User: The target is the BclA C-terminal domain-containing protein from Bacillus, and the binder is a 71-residue minibinder.
Target sequence: MSVLLGGTNVPLPNNQNIGPGMTVSGGNTVFTAANAGNYYISYTINITAALLVSSRITINGAPLAGTINAPALATTSFSATIITTLAAGSAISLQLFGLLAVATLSTTTPGAVLTIIRLS
Starting binder, the first template: DDLANLSPAEIQRLRRKALRILRRRRRRARRRGDEERAEAAQKLIEIVEADPDGELFKNLTEEQVEVLEND

Modelled complex:
């Protein structure tokens, strides 16, 4: 059983399919795009308990507009999809932030999926 | 990102409301037999209860307070 507190990058260690031009660091929390271009970025997160928690994508630590879910009292499902232009070397992370969150694994991985596809 | 600048009385009121919400969630999860979610709610309750002065709530943003109050 794992617990995630707000203001933390979400680790995505399982079921990775990392293509050329993408590297992983920070304990499976940071996904770095080698090439500049237009990127499709989508996430879903399902956690077991939350109090005043929000979600977002960060690019080089800065929140990416259009990916921020407003804080929710006890909402445990979060998603966003965007196409955005990234500079070479951009570090992409999925982040939960806010007051408190618990990502309790039932027996397997957390229900978090991050998809990053370079479109051009 | 604007902090709500809460008084001690407002902090305690919000803390009590948060506990009420979490206990309701735990109760509903238990009725469904959803042990995973009941246990997760219990962990949050314990964290809030271990903070009797409501230090967790002192730095809430105005948006977070609005969400909590409008439940």
């Amino acid at each position: 059983m794992s617990v995630l507190l707000g203001g933390t990058n979400v680790p995505l260690p399982n079921n990775q399919n990392i293509g050329p031009g993408m590297t992983v660091s920070g304990g499976n929390t940071v996904f770095t795009a080698a090439n500049a271009g237009n990127y499709y970025i989508s996430y879903t997160i399902n956690i077991t308990a939350a109090l005043l928690v929000s979600s977002r994508i960060t690019i080089n630590g800065a929140p990416l507009a259009g990916t921020i879910n407003a804080p929710a009292l006890a909402t445990t499902s979060f998603s966003a999809t965007i196409i955005t232009t990234l500079a070479a070397g951009s570090a992409i992370s999925l982040q939960l932030f806010g007051l408190l969150a618990v990502a309790t694994l039932s027996t397997t991985t957390p229900g978090a999926v991050l998809t990053i596809i370079r479109l051009s | 990102d604007d902090l709500a600048n809460l008084s001690p009385a407002e902090i305690q009121r919000l803390r009590r409301k948060a506990l009420r919400i979490l206990r309701r969630r735990r109760r509903r999860a238990r009725r469904r037999g959803d042990e995973e979610r009941a246990e997760a709610a219990q962990k949050l309750i314990e964290i809030v209860e271990a903070d009797p002065d409501g230090e967790l709530f002192k730095n809430l943003t105005e948006e977070q307070v609005e969400v909590l109050e409008n439940d």
The structures and binding effects discussed here are plausible, but all are computed and none is measured. What does methionine in place of Phe57 do?

Advisor: Phe57 sits in a binder loop, against target Leu99. With this mutation, predicted binding is unchanged, so the template keeps Phe57. Met57 still meets Leu99, probably because both side chains are large and nonpolar. Elsewhere, binder Leu22 gains target Leu51 while Lys43 loses Val102.

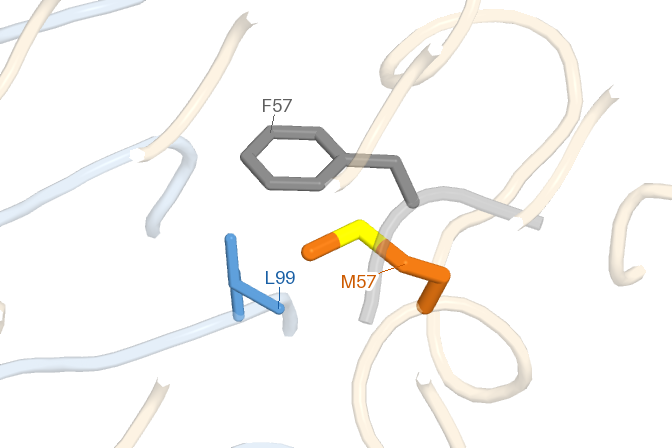
Methionine in place of Phe57, with the new side chain in orange, the old in gray and target Leu99 in blue. Each close-up shows one of several predicted models, with close polar atoms joined by dashes; the description keeps to bonds found in a majority of the models.

User: What about valine in place of Ile21?

Advisor: Ile21 is on the binder's first helix and touches target Leu73. Predicted binding is greatly improved, and Val21 enters the template. The contacts don't explain so large a gain: Val21 touches the same Leu73, and the only other change is that Lys43 loses Val102.

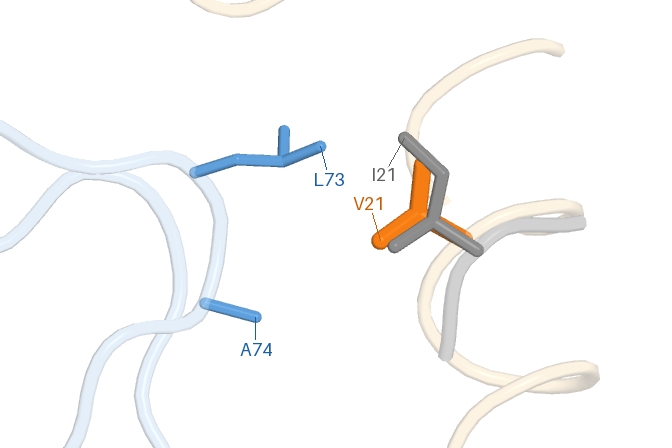
Valine in place of Ile21, beside target Leu73 and Ala74.

User: On that template, what does threonine in place of Arg37 do?

Advisor: Arg37, on the second helix, lies against target Thr48 and hydrogen-bonds to Ser106. The change leaves predicted binding reduced, so Arg37 stays. Thr37 only grazes Thr48 and has no bond to Ser106, likely because it is too short to replace arginine's reach. Binder Arg25 also loses its contact and hydrogen bond with target Ala74, though Lys43 regains Val102.

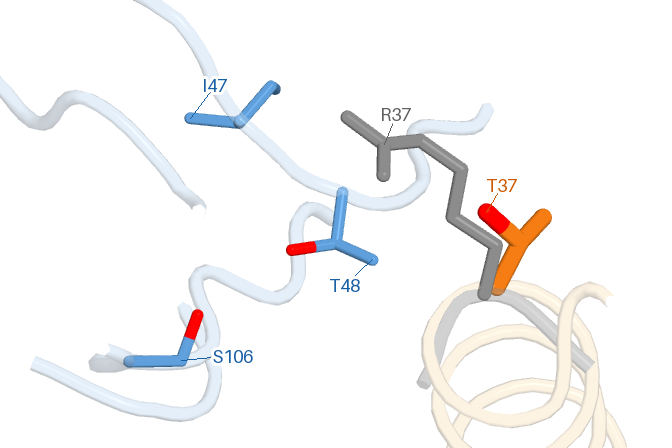
Threonine in place of Arg37, near target Ile47, Thr48 and Ser106.

User: Next is a variant with four mutations: leucine in place of Ala18, isoleucine in place of Leu56, tyrosine in place of Phe57 and threonine in place of Glu63.

Advisor: Ala18, on the first helix, makes slight contact with target Leu51. In the loop, Leu56 lightly touches Leu99 and Leu100, and Phe57 rests on Leu99. Glu63, on the third helix, meets Pro71. Predicted binding is greatly reduced, and the template stands. The model gives no reliable placement for this variant, so there are no new contacts to read, and the four mutations can't be judged separately.

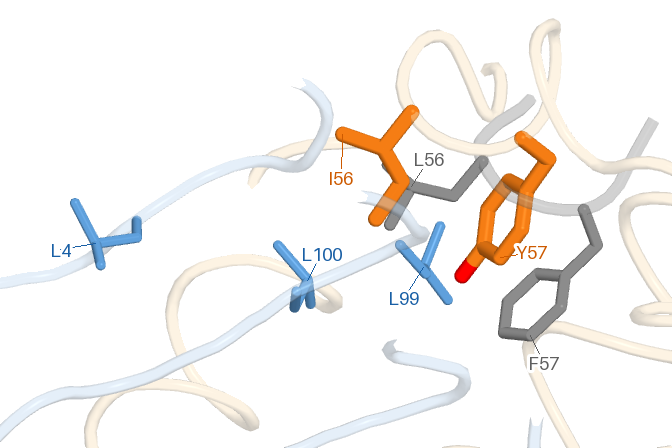
Isoleucine in place of Leu56 and tyrosine in place of Phe57, near target Leu4, Leu99 and Leu100.

User: And asparagine in place of Leu44, threonine in place of Leu56, alanine in place of Val67 and glutamate in place of Asp71, all together?

Advisor: Leu44, on the second helix, covers target Ala49, Ala50, Leu100 and Val102. Leu56 lightly touches Leu99 and Leu100. Val67, on the third helix, meets Leu52, Ala72 and Leu73, and Asp71, near the chain's end, also reaches Leu73. Again predicted binding is greatly reduced, and none of the four is kept. No dependable pose emerges. Putting polar asparagine where leucine met a nonpolar patch may contribute, but the variant doesn't isolate it.

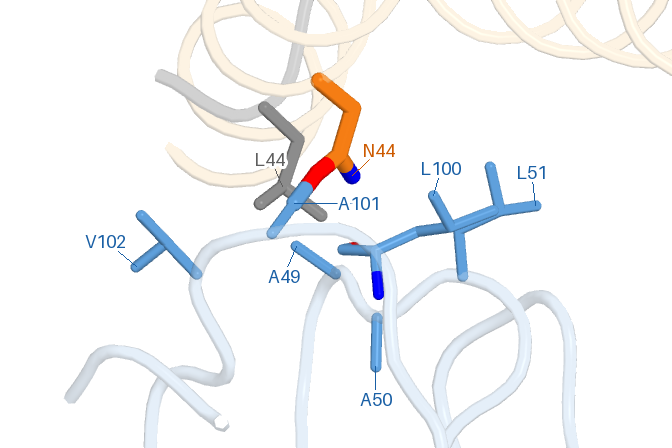
Asparagine in place of Leu44, near target Ala49, Ala50, Leu51, Leu100, Ala101 and Val102.

User: What happens with glycine in place of Ala18, serine in place of Val21, leucine in place of Glu63 and serine in place of Gln64?

Advisor: Ala18 lightly touches target Leu51, Val21 meets Leu73, and Glu63 meets Pro71. Gln64, on the third helix, touches Leu52 and Pro71, and its side chain hydrogen-bonds to the backbone of Leu52. Together the mutations leave predicted binding greatly reduced, and the template is unchanged. The binder can't be placed with confidence, so the loss can't be assigned to any one mutation.

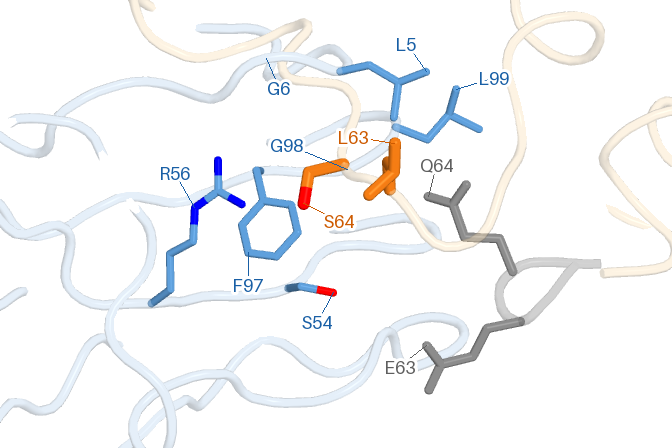
Serine in place of Gln64 and leucine in place of Glu63, laid onto the earlier design's pose, near target Leu5, Gly6, Ser54, Arg56, Phe97, Gly98 and Leu99.

User: Now a single mutation, tyrosine in place of Arg25?

Advisor: Arg25, on the first helix, lies against target Ala74, and its side chain hydrogen-bonds to that residue's backbone. Predicted binding is unchanged, and Arg25 remains. Tyr25 turns to other partners, touching Ala49 and hydrogen-bonding to the backbone of Thr48. One polar contact probably stands in for another. Binder Leu60 loses target Leu52.

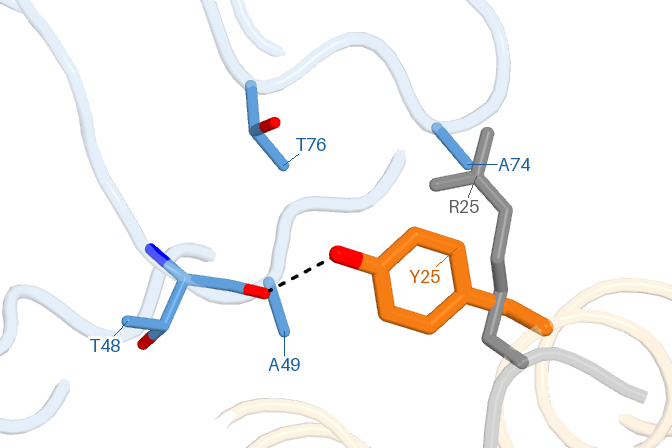
Tyrosine in place of Arg25, with target Thr48, Ala49, Ala74 and Thr76.

User: And leucine in place of Val67?

Advisor: Val67 touches target Leu52, Ala72 and Leu73. This variant also comes out with predicted binding unchanged, and the template keeps valine. Leu67 holds Leu52 and Ala72 but swaps Leu73 for Pro71, so one nonpolar set likely balances the other. Binder Leu60 loses Leu52, and Gln64 loses Pro71.

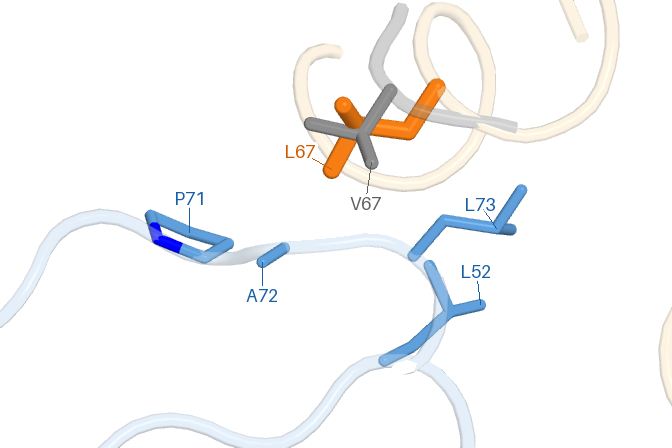
Leucine in place of Val67, near target Leu52, Pro71, Ala72 and Leu73.

User: Back at position 25, what does leucine in place of Arg25 do?

Advisor: The arginine being replaced has its contact with target Ala74 and a hydrogen bond to that residue's backbone. Predicted binding is improved, and Leu25 joins the template. Leu25 keeps the contact but not the bond. A nonpolar side chain probably suits alanine better than a charged one. Binder Arg37 now hydrogen-bonds through its side chain to the backbones of target Ile47 and Thr48, while binder Ile47 loses Leu100 and Leu60 loses Leu52.

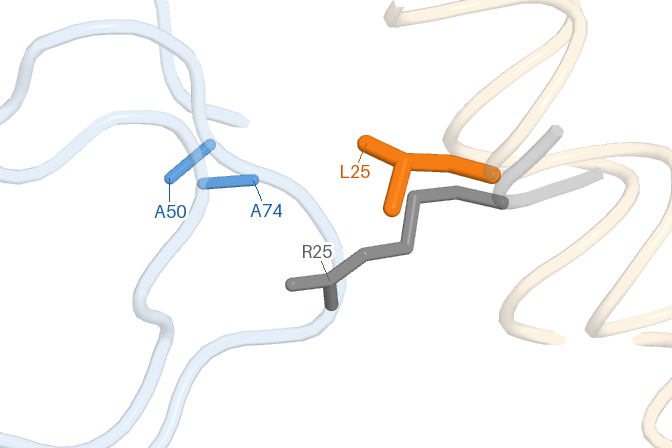
Leucine in place of Arg25, near target Ala50 and Ala74.

User: With Leu25 in the template, what about aspartate in place of Ala41?

Advisor: Ala41, on the second helix, has only a light contact with target Ala49. Predicted binding is reduced, so alanine stays. Asp41 touches Ala49 just as lightly, but it probably sets a charge beside a nonpolar residue to no benefit. Binder Arg37 gains contact with Ala49 and loses its bond to the backbone of target Ile47.

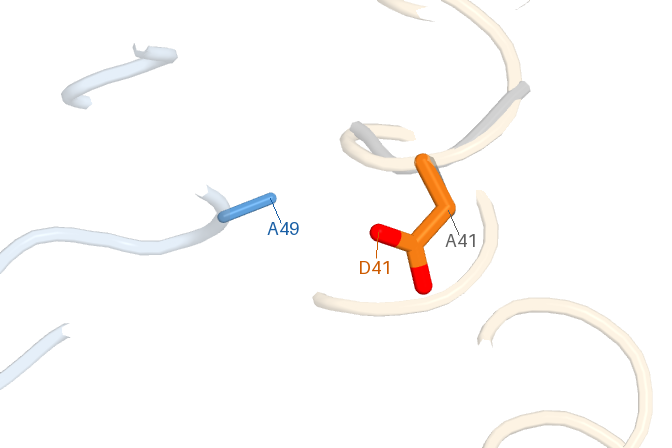
Aspartate in place of Ala41, beside target Ala49.

User: Next, isoleucine in place of Ala18, tyrosine in place of Leu22, glutamine in place of Arg37 and valine in place of Phe57?

Advisor: Ala18 grazes target Leu51, and Leu22, also on the first helix, sits firmly against it. Arg37 hydrogen-bonds to the backbones of Ile47 and Thr48, and Phe57 covers Leu99. Predicted binding is greatly reduced, leaving the template as it was. With no trustworthy pose, the contacts can't say which of the four does the damage.

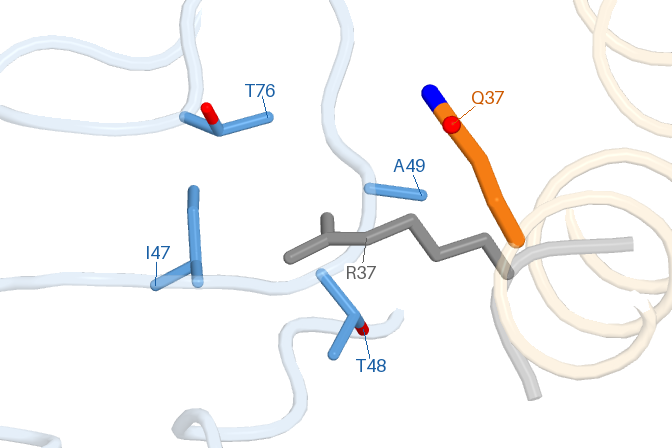
Glutamine in place of Arg37, near target Ile47, Thr48, Ala49 and Thr76.

User: And valine in place of Leu44, methionine in place of Leu56, isoleucine in place of Val67 and glutamine in place of Asp71?

Advisor: Leu44 meets target Ala49, Ala50, Leu100 and Val102. Leu56 lightly touches Leu5 and Leu99, Val67 meets Leu52, Ala72 and Leu73, and Asp71 meets Leu73. Predicted binding is improved, and all four mutations enter the template. Val44 touches Leu51, Leu100 and Val102; Met56 now sits firmly on Leu99; Ile67 meets Leu52, Pro71 and Leu73; Gln71 keeps Leu73. Elsewhere, Leu25 gains Ala49, Glu36 trades Thr48 for Met1, and Arg37 gains a hydrogen bond to Thr75, while Val21 loses Leu73 and Leu22 loses Leu51. The gain belongs to the set, since no mutation is tested alone here.

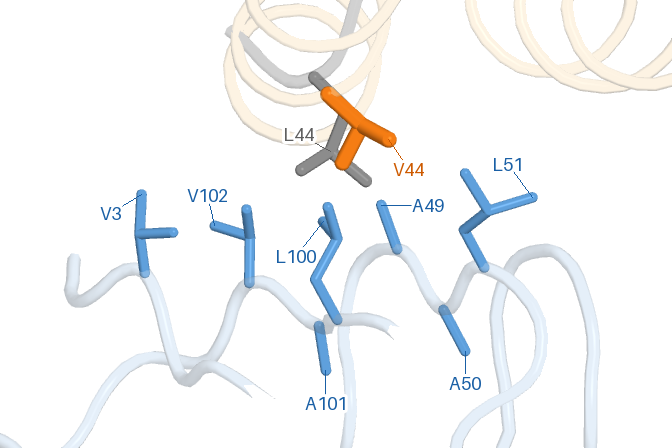
Valine in place of Leu44, near target Val3, Ala49, Ala50, Leu51, Leu100, Ala101 and Val102.

User: On this new template, what does alanine in place of Ile67 do?

Advisor: Ile67 touches target Leu52, Pro71 and Leu73. Predicted binding is greatly reduced, and isoleucine stays. Ala67 keeps only Pro71, probably because it is too small to fill isoleucine's place. Binder Glu36, Ala40 and Lys43 also lose target Met1, though Val21 regains Leu73.

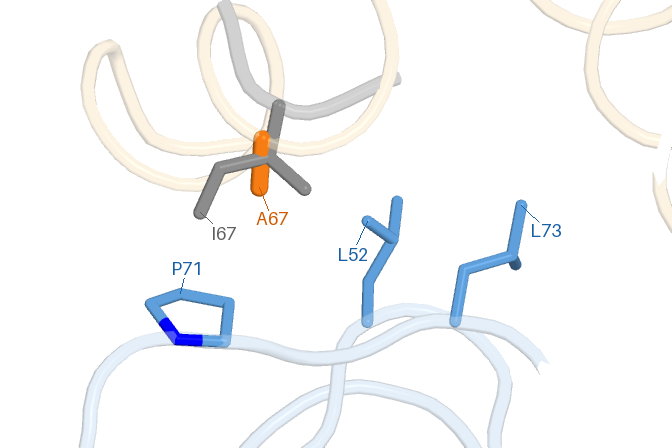
Alanine in place of Ile67, near target Leu52, Pro71 and Leu73.

User: What about valine in place of Glu36, tryptophan in place of Lys43, isoleucine in place of Val44 and valine in place of Ile67?

Advisor: On the second helix, Glu36 touches target Met1 and hydrogen-bonds to Thr104, Lys43 touches Met1 and Val102, and Val44 meets Leu51, Leu100 and Val102. Ile67 covers Leu52, Pro71 and Leu73. Predicted binding is reduced, and the template holds. Ile44 actually adds Ala49 and Ala50, but Val36 only grazes Thr48 and Thr104, Trp43 loses Met1, and Val67 loses Leu73. Binder Leu25 also loses Ala49, and Ala40 loses Met1. Nonpolar valine can't replace glutamate's hydrogen bond, which may be part of the cost.

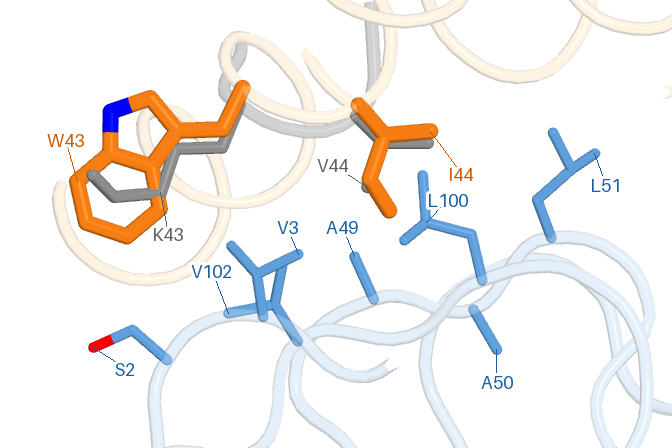
Isoleucine in place of Val44 and tryptophan in place of Lys43, near target Ser2, Val3, Ala49, Ala50, Leu51, Leu100 and Val102.

User: And isoleucine in place of Ala18, this time alone?

Advisor: Ala18 has just its slight contact with target Leu51. Predicted binding is greatly reduced, so alanine is retained. The model finds no reliable placement. Isoleucine is much bulkier than alanine, and there may be no room for it here.

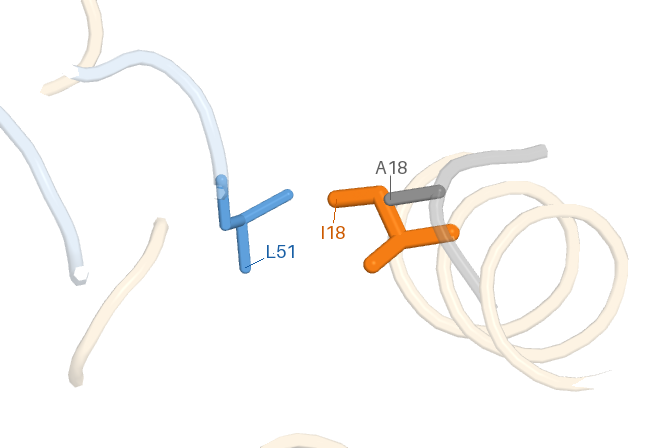
Isoleucine in place of Ala18, near target Leu51.

User: Tryptophan in place of Leu60?

Advisor: Leu60, in the loop before the third helix, touches target Leu52 and Leu99. Predicted binding is greatly reduced, and Leu60 stays. No pose can be trusted for the variant; tryptophan's much larger side chain may not fit where leucine does.

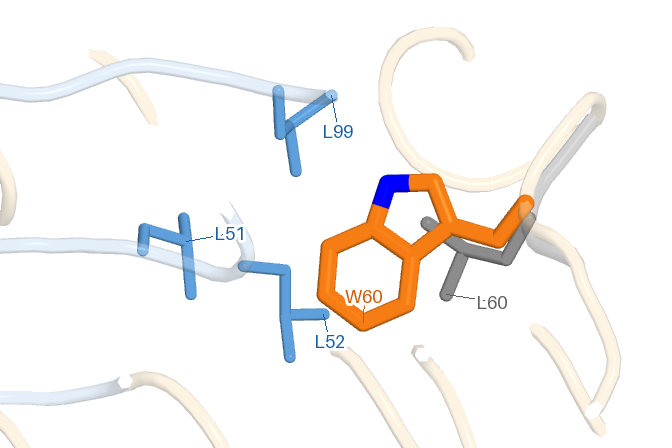
Tryptophan in place of Leu60, laid onto the earlier design's pose, near target Leu51, Leu52 and Leu99.

User: Then tyrosine in place of Leu14, alanine in place of Glu39, arginine in place of Glu63 and leucine in place of Ile67?

Advisor: Leu14, on the first helix, has no lasting target contact, and Glu39, on the second, only brushes Met1. Glu63 meets Pro71, and Ile67 meets Leu52, Pro71 and Leu73. Predicted binding is greatly reduced, and the template is kept. Arg63 still touches Pro71, and Leu67 swaps Leu73 for Ala72; neither Tyr14 nor Ala39 makes a steady contact. Binder Glu36 loses Met1 and its bond to Thr104, and Arg37 loses its bond to Thr75, while Val21 gains Leu73. Those lost polar contacts may matter, but which mutation causes them is unclear.

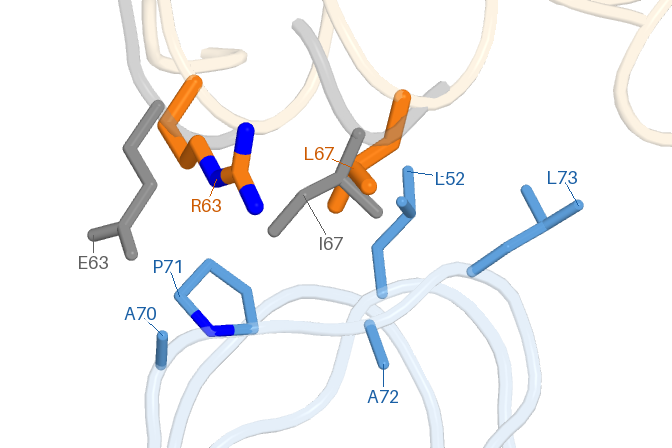
Leucine in place of Ile67 and arginine in place of Glu63, near target Leu52, Ala70, Pro71, Ala72 and Leu73.

User: How about methionine in place of Glu36, leucine in place of Lys43, leucine in place of Phe57 and glutamine in place of Leu60?

Advisor: Glu36 touches target Met1 and hydrogen-bonds to Thr104, and Lys43 touches Met1 and Val102. Phe57 meets Leu51 and Leu99, and Leu60 meets Leu52 and Leu99. Predicted binding is greatly reduced, so all four original residues remain. The pose is too uncertain to give new contacts. Polar glutamine is a doubtful match for two leucines, but its share of the loss can't be separated out.

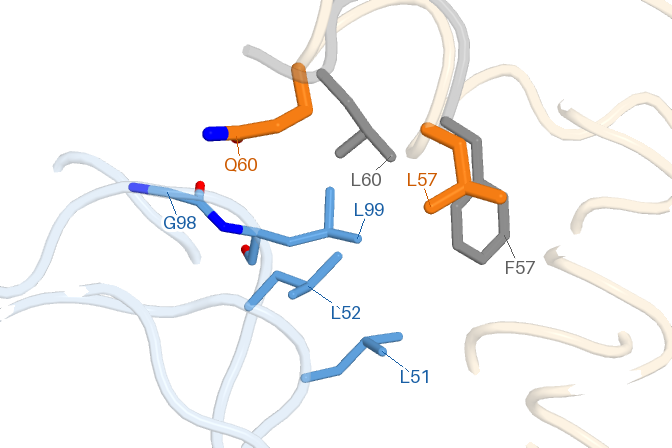
Glutamine in place of Leu60 and leucine in place of Phe57, laid onto the earlier design's pose, near target Leu51, Leu52, Gly98 and Leu99.

User: And glycine in place of Ala40?

Advisor: Ala40, on the second helix, touches target Met1, Thr48 and Val102. Predicted binding is greatly reduced, and alanine stays. Gly40 has only a faint contact with Ala49, probably because it lacks the side chain that made the others. Binder Leu25 loses Ala49, and Glu36 loses Met1 and trades its bond to Thr104 for one to the backbone of Thr107. Ala18 settles more firmly on Leu51, without rescuing the prediction.

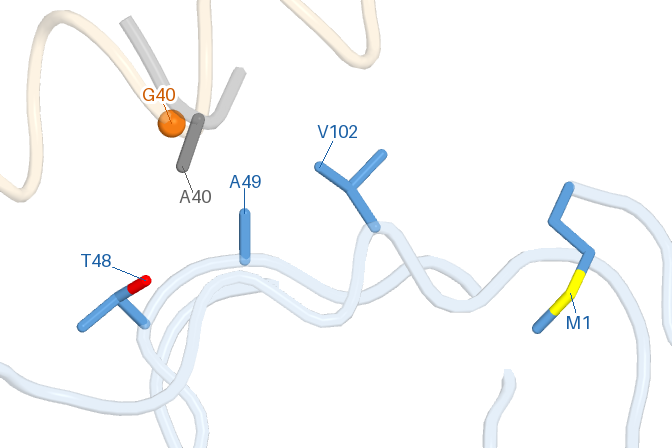
Glycine in place of Ala40, near target Met1, Thr48, Ala49 and Val102.

User: Which design is best overall, and what does this target want from a binder?

Advisor: The best is the template holding Val21, Leu25, Val44, Met56, Ile67 and Gln71, with predicted binding greatly improved over the start.
Final sequence: DDLANLSPAEIQRLRRKALRVLRRLRRRARRRGDEERAEAAQKVIEIVEADPDGEMFKNLTEEQVEILENQ

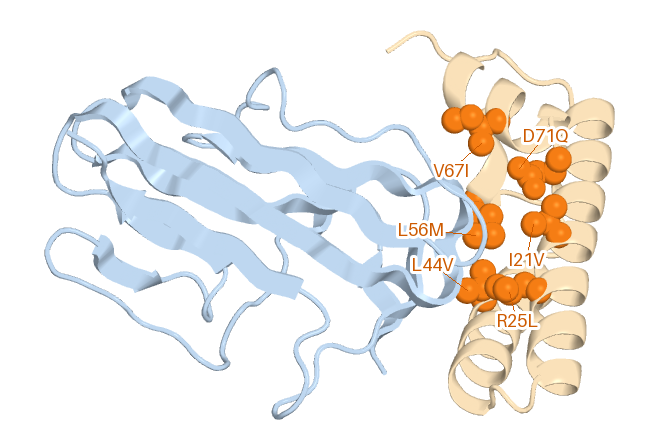
The whole final complex, with the target in pale blue, the binder in pale orange and the side chains that differ from the start as orange spheres.

The predictions favor a mostly nonpolar binder face with a few polar contacts at its edge. On the third helix, position 67 needs a branched or long nonpolar side chain against target Leu52, Pro71 and Leu73. Alanine alone is costly there; valine and leucine score alike in the earlier template, and isoleucine arrives only within a successful set. In the loop, Leu60 covers Leu52 and Leu99, and tryptophan is to be avoided. Position 57 accepts phenylalanine or methionine against Leu99.

On the second helix, position 44 favors a nonpolar residue facing Leu51, Leu100 and Val102, though it is never tested alone. Ala40 should stay alanine, since glycine loses its contacts, and Ala41 should not become aspartate. Arg37 is worth keeping for its polar contacts with Thr48 and Thr75; threonine there is predicted to be worse. Glu36, bonded to Thr104, and Lys43 look worth keeping too, but they change only alongside other residues.

On the first helix, position 25 favors leucine beside Ala49 and Ala74, and position 21 favors valine over isoleucine for reasons the contacts don't show. Position 18 should stay small: isoleucine alone is predicted to be very harmful.